Biochemist: The target is a tail fiber assembly protein from Pseudomonas: MRVGWGATFDGVWTFTPPSEQDLRDEAQQQKWQLLNVAAGWLLLNSLNYKVETGVATPAEQALLLTHKQYCIAISDIDKQPGYPATIVWPVAPY

The starting design is a 68-residue minibinder: SNANRRHYDFGKSREKYERMAPYLREIAKQYGAEDEMRDLERALDSGASIEELDDAFEDLAERIAANQ

The two are predicted to dock like this:
């Protein structure tokens, strides 16, 4: 997780803490990256299609549910009490 | 990566079950499978074999499927 301190040089270095907007922007970028990976994983495994066509085992059905819960947790990152300064990122079930 | 590495093998490692557990807890609450989830978590905490973890997970998954 990246903390976005600013640094500028004009003969001397000046360091500024990240603004609230900087933190929100970084959180949105991380959220998009995690959701894109999760979507790619789901597509490559055809898990959604296995369940939809009735060929998924109970274990595959349960894994799809964990994947959905993971994606929901990522989508709801802005509902964490520490958002955007302190975020507990969900760990992928895959 | 090696094409035989199974990213898709459910429950083939303790680490994977540990990663799945928080999501499975919420799903078990939703579908009334708390006893099966407790059994899986006890197996994880006790250092059970992968075979035992797979069995506990299959029991949990079957309960969830039955209650959907």
């Amino acid at each position: 997780m990246r903390v976005g301190w600013g640094a500028t040089f004009d003969g001397v270095w000046t360091f500024t803490p990240p603004s609230e907007q900087d933190l929100r922007d970084e959180a949105q970028q991380q959220k998009w990256q995690l959701l894109n990976v999760a979507a790619g994983w789901l597509l490559l495994n055809s898990l959604n299609y296995k369940v939809e066509t009735g060929v998924a085992t109970p274990a595959e059905q349960a894994l799809l549910l964990t994947h959905k819960q993971y994606c929901i947790a990522i989508s709801d990152i802005d509902k964490q009490p520490g958002y955007p300064a302190t975020i507990v990122w969900p760990v992928a079930p895959y | 990566s090696n094409a035989n590495r199974r990213h898709y093998d459910f429950g083939k490692s303790r680490e994977k079950y540990e990663r799945m557990a928080p999501y499975l807890r919420e799903i078990a609450k939703q579908y009334g499978a708390e006893d099966e989830m407790r059994d899986l978590e006890r197996a994880l905490d006790s250092g059970a074999s992968i075979e035992e973890l797979d069995d506990a997970f299959e029991d949990l998954a079957e309960r969830i499927a039955a209650n959907q």

How does it sit on the target?

Structural biologist: Every structure and outcome here is a computed prediction, not a measurement. The binder's first helix lays Tyr23, Leu24 and Ile27 along the target helix around Thr66. Tyr23 also reaches the target's terminal loop, Val91 to Tyr94, alongside binder Arg19 and Met20, and both Tyr23 and Arg19 hydrogen-bond to its backbone. From the binder's third helix, Phe57 meets target Ala59 and Ala62, while binder Ala61, Glu62 and Ala65 surround target Pro58. In the binder's opening loop, Tyr8 rests on target Asn45, and Phe10 on target Glu60 and Leu63.

Biochemist: The first round mutates the binder's arginine 19 to lysine and isoleucine 64 to methionine. What is the verdict?

Structural biologist: Unfavourable; predicted binding drops sharply. Arg19 had bonded to the backbone of target Ala92 and Tyr94, while Ile64 only grazed target Leu65. The variant cannot be placed reliably. Lysine may fail to reproduce arginine's hydrogen bonds, but either mutation could be responsible. The starting design remains the current lead.

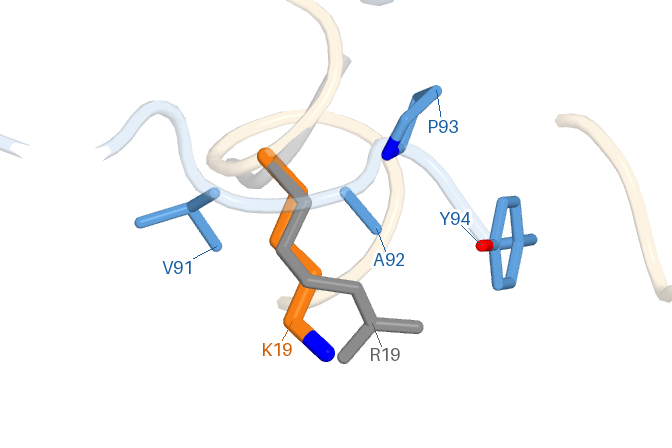
Arginine 19 (gray) to lysine (orange), beside target Val91, Ala92, Pro93 and Tyr94 (blue). Throughout, dashed lines are the polar contacts of just the one model drawn; the discussion ignores those that don't recur across predictions.

Biochemist: Is binding enhanced by lysine 16 to arginine together with lysine 29 to arginine?

Structural biologist: Yes, it is predicted to be enhanced, and both enter the current lead. In the first helix, Lys16 brushed target Pro93, and Arg16 brushes Tyr94 as well. Position 29 makes no lasting contact either way. Such light contacts explain little, and neither mutation can take the credit alone.

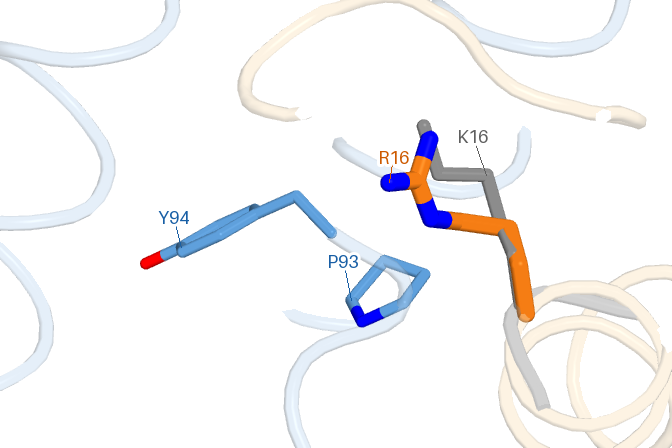
Lysine 16 to arginine, near target Pro93 and Tyr94.

Biochemist: With isoleucine 27 to valine, would the binder hold on more firmly?

Structural biologist: Yes, far more firmly in the prediction, so valine is carried forward. One carbon smaller, it keeps target Leu65 and Gln69 but leaves Thr66. Binder Leu24 also leaves Thr66, while binder Tyr31 gains Leu65. The smaller side chain may let the first helix settle more comfortably against the target.

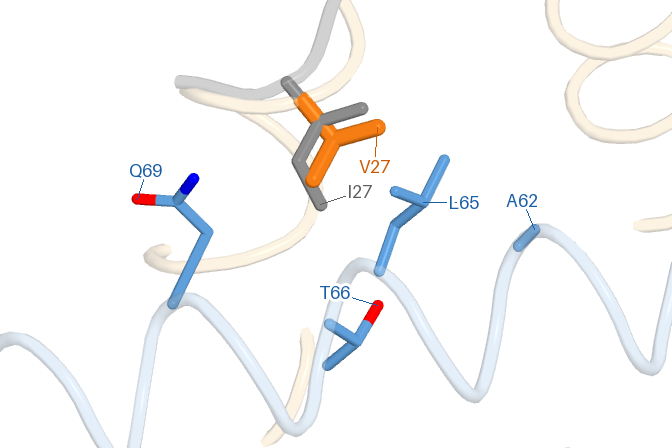
Isoleucine 27 to valine, among target Ala62, Leu65, Thr66 and Gln69.

Biochemist: How would you judge arginine 16 to glutamate?

Structural biologist: Strongly unfavourable; computed binding goes down. Arg16 lightly touched target Trp41, Pro93 and Tyr94, and with glutamate no dependable arrangement emerges. A positive group may suit those aromatic rings and the nearby end of the target chain, where a negative one would not.

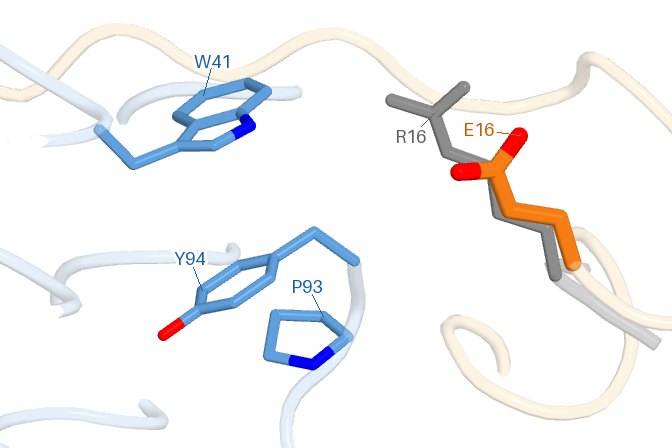
Arginine 16 to glutamate, overlaid on the earlier pose with target Trp41, Pro93 and Tyr94.

Biochemist: Does glutamate 58 to tryptophan enhance binding?

Structural biologist: No, predicted binding is diminished. This third-helix glutamate skimmed target Ala59, whereas tryptophan lies against both Pro58 and Ala59. The added contact doesn't explain the decline; perhaps the bulky ring or the lost charge costs more than the packing returns.

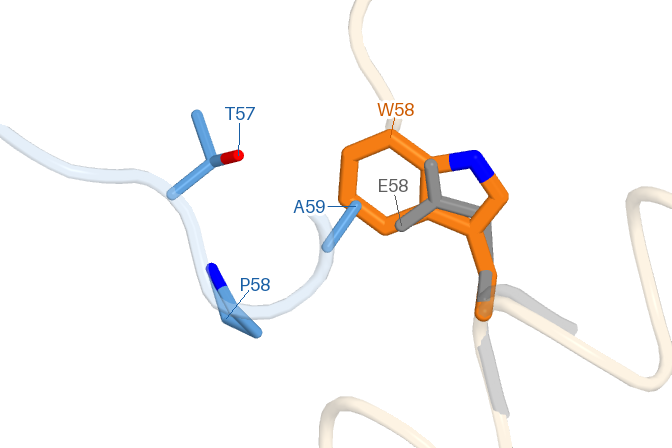
Glutamate 58 to tryptophan, beside target Thr57, Pro58 and Ala59.

Biochemist: Would arginine 16 to glutamine give a firmer hold?

Structural biologist: No, a much weaker one is expected. Arginine's light contacts with target Trp41, Pro93 and Tyr94 give way to an uncertain placement of the whole binder. Glutamine is neutral, so repulsion alone cannot account for both replacements. Since lysine also supported a defined complex, I infer that positive charge matters here.

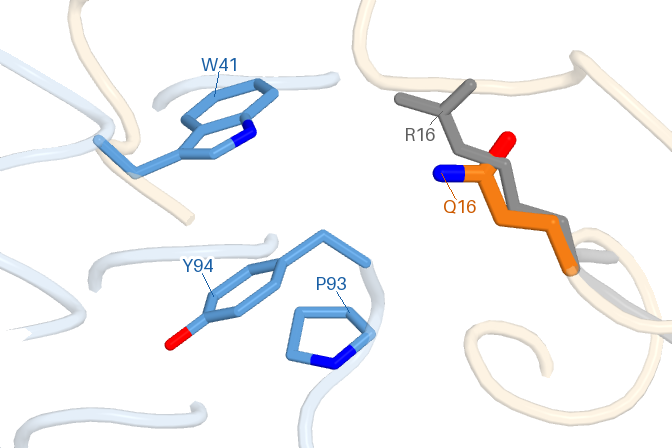
Arginine 16 to glutamine, overlaid on the earlier pose with target Trp41, Pro93 and Tyr94.

Biochemist: What is your verdict on alanine 61 to phenylalanine?

Structural biologist: Unfavourable; modelled binding falls steeply. The alanine's methyl group sat directly against target Pro58, and the variant finds no convincing fit. There is probably too little room for a ring where the third helix approaches the target so closely.

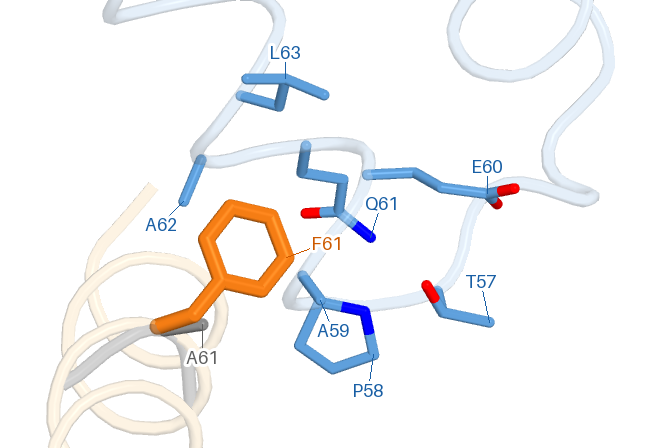
Alanine 61 to phenylalanine, overlaid on the earlier pose with target Thr57 through Leu63.

Biochemist: Is binding improved by arginine 6 to proline?

Structural biologist: Yes, predicted binding improves, and proline joins the current lead. Arg6, in the opening loop, had no consistent partner, and Pro6 just reaches target Asn45. That seems too little to explain the gain. Proline restricts the backbone, so it may steady the loop carrying binder Tyr8.

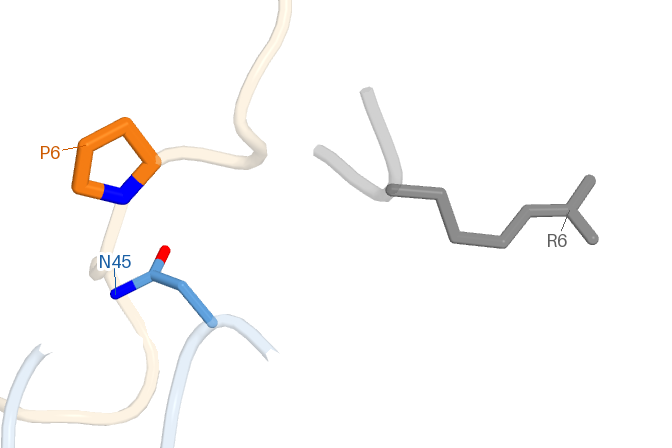
Arginine 6 to proline near target Asn45, with the old binder overlaid on the new pose.

Biochemist: Would asparagine 2 to tryptophan plus methionine 20 to tryptophan tighten the hold?

Structural biologist: No, the predicted hold is far looser. Trp2 finds target Gly40 and Leu44, where Asn2 had no stable contact. Met20 bridged target Leu63, Thr66 and Pro93; Trp20 keeps only Pro93, adding a hydrogen bond to its backbone, and the binder shifts position. A rigid ring may fit poorly where flexible methionine lay, though the two mutations aren't separated.

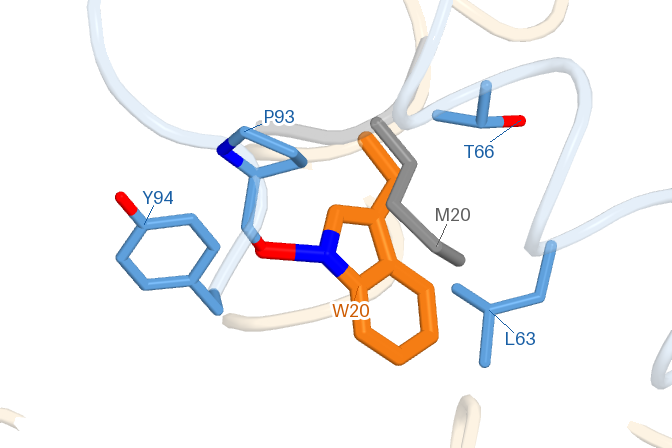
Methionine 20 to tryptophan, among target Leu63, Thr66, Pro93 and Tyr94.

Biochemist: How do you rate arginine 63 to alanine?

Structural biologist: Neutral; computed binding is flat. Neither side chain engages the target from this third-helix position, which probably explains the indifference. The current lead keeps arginine.

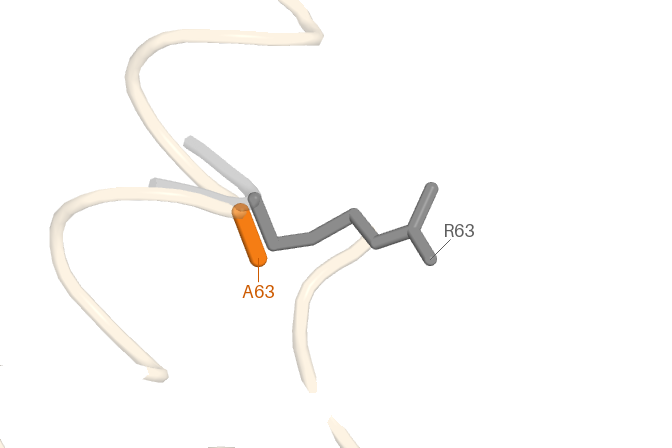
Arginine 63 to alanine, with no target residue close enough to draw.

Biochemist: Does tyrosine 8 to isoleucine strengthen binding?

Structural biologist: No, it is essentially unaltered in the prediction, so tyrosine stays. Its ring lay against target Trp41, Asn45 and Leu47. Isoleucine retains Leu47 and picks up target Glu60, while binder Met20 loses target Leu63. This loop position seems to accept either an aromatic or a branched hydrophobic group.

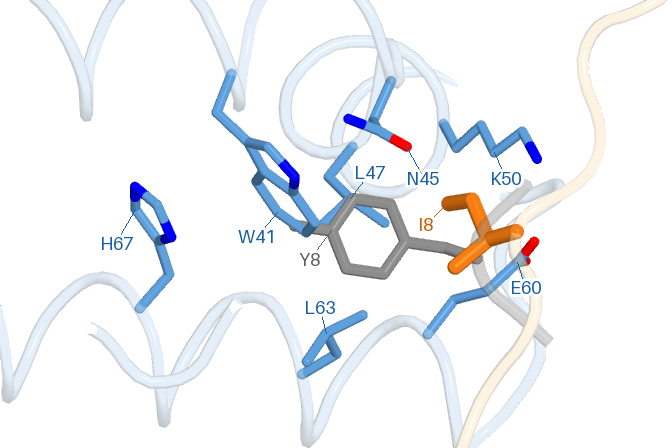
Tyrosine 8 to isoleucine, with target residues including Trp41, Asn45, Leu47 and Glu60.

Biochemist: With valine 27 to asparagine, would the binder grip more firmly?

Structural biologist: No, far less firmly, as modelled. Asparagine still meets target Leu65 but swaps packing against Gln69 for a hydrogen bond. Binder Met20 loses target Leu63, though that happened harmlessly in the previous round. More likely, the new bond cannot repay the cost of stripping water from an amide at a site that suits a small hydrophobic group.

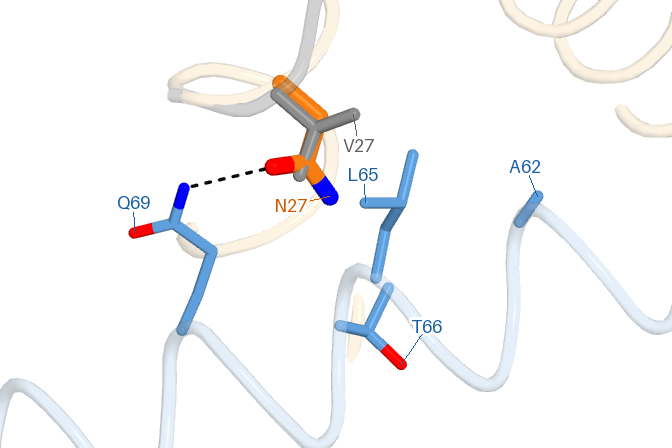
Valine 27 to asparagine, among target Ala62, Leu65, Thr66 and Gln69.

Biochemist: What verdict does histidine 7 to tyrosine get?

Structural biologist: Neutral; predicted binding stays level, and histidine remains. Both rings only graze target Asn45 from the opening loop, so the larger one appears to add nothing useful.

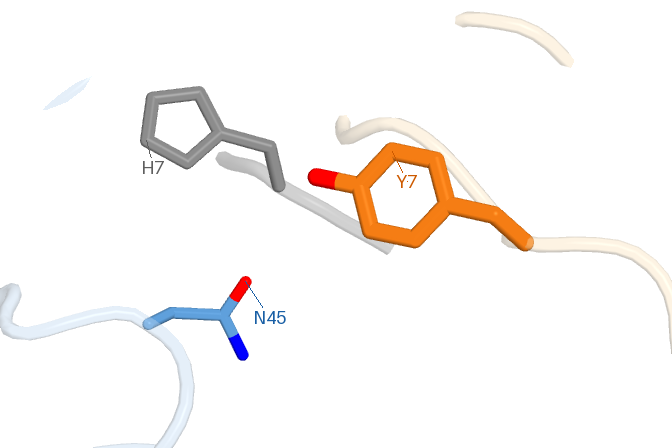
Histidine 7 to tyrosine near target Asn45, with the old binder overlaid on the new pose.

Biochemist: Is binding enhanced by glutamine 68 to serine?

Structural biologist: No, it is expected to be much the same. Glutamine, at the binder's tail, brushed target Gln61 and Leu65, and serine hydrogen-bonds to Gln61. At a chain end, competition from water may make that bond worth little. The current lead is unchanged.

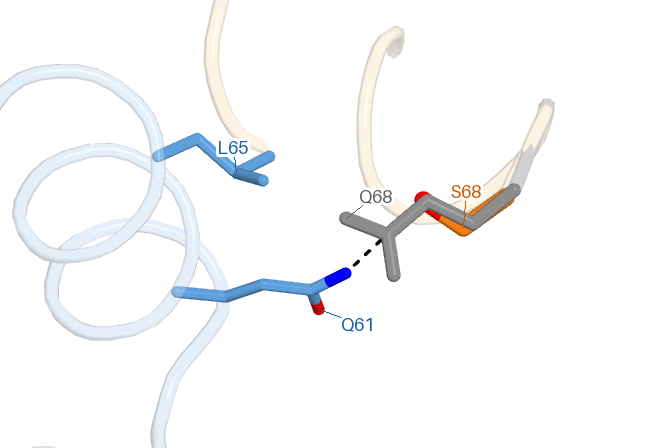
Glutamine 68 to serine, beside target Gln61 and Leu65.

Biochemist: Would arginine 5 to tryptophan make the hold firmer?

Structural biologist: No, the computed hold is about as firm as before, and arginine stays. It had no regular contact, whereas tryptophan reaches from the loop onto target Trp41 and Leu44. Binder Met20 again loses target Leu63. The changes may offset each other, or packing from a mobile loop may simply count for little.

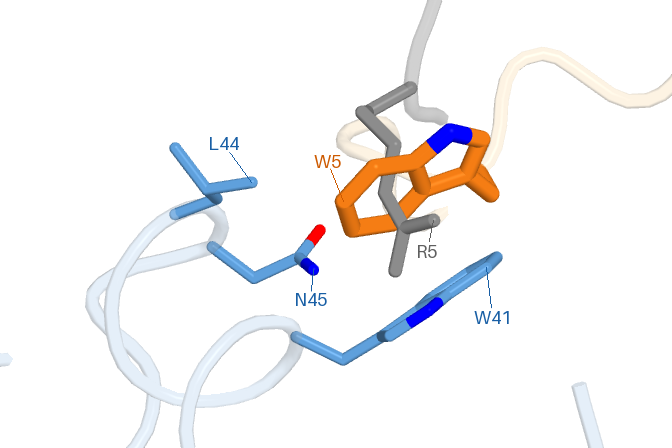
Arginine 5 to tryptophan, near target Trp41, Leu44 and Asn45.

Biochemist: How would you judge proline 6 to arginine combined with alanine 61 to isoleucine?

Structural biologist: Very unfavourable; predicted binding goes down. Pro6 had skimmed target Asn45 and Ala61 had pressed on target Pro58, but now the binder has no reliable placement. Restoring Arg6 undoes an earlier gain, yet the round-three design docked with it and differs from this variant only at position 61. That points to crowding by isoleucine, as suspected for phenylalanine.

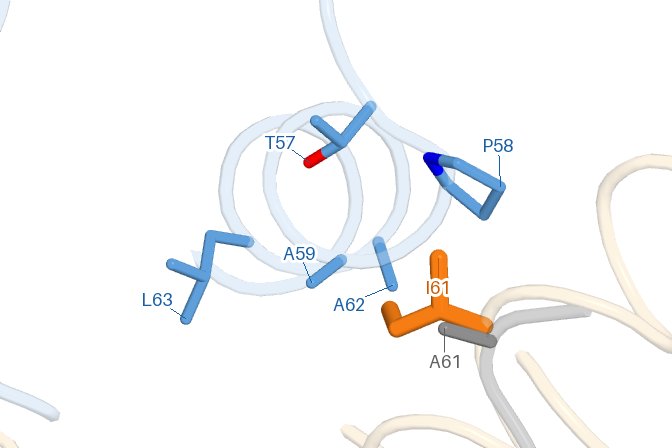
Alanine 61 to isoleucine, overlaid on the earlier pose with target Thr57, Pro58, Ala59, Ala62 and Leu63.

Biochemist: Which design comes out best overall?

Structural biologist: The one from round eight: SNANRPHYDFGKSRERYERMAPYLREVARQYGAEDEMRDLERALDSGASIEELDDAFEDLAERIAANQ

It carries arginine 6 to proline, lysine 16 to arginine, isoleucine 27 to valine and lysine 29 to arginine. It is predicted to bind far better than the start, and its interface is modelled with confidence.

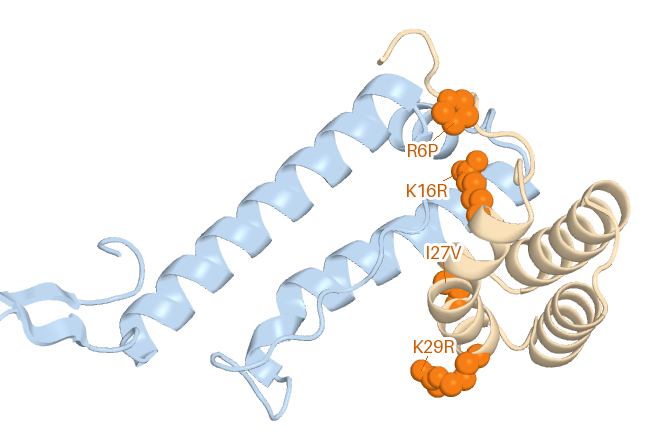
The whole final complex, with the target pale blue, the binder pale orange and side chains that differ from the start as orange spheres.

Biochemist: So what does this target want from a binder?

Structural biologist: The predictions favour a closely fitted, largely hydrophobic face. Binder Met20 and Tyr23 bridge the target's helix at Thr66 and its loop at Pro93, with Tyr23 bonding to the backbone of target Val91 and binder Arg19 lying along that loop. Binder Glu26, Val27 and Tyr31 cover target Leu65 and Gln69. Binder Phe57 meets target Ala59, Ala62 and Leu63, while binder Ala61, Glu62 and Ala65 enclose target Pro58. Several of these, including Tyr23 and Phe57, are never varied, so their importance is inferred from structure.

On the binder, the predictions favour a positive side chain at 16, a small hydrophobic one at 27, alanine at 61 and proline at 6, with tyrosine or isoleucine acceptable at 8. Keeping Arg19 and Met20 looks prudent, though that evidence comes from paired mutations. They argue against glutamate or glutamine at 16, asparagine at 27, tryptophan at 58 and bulk at 61. Extra contacts near the binder's ends bring no predicted gain by themselves.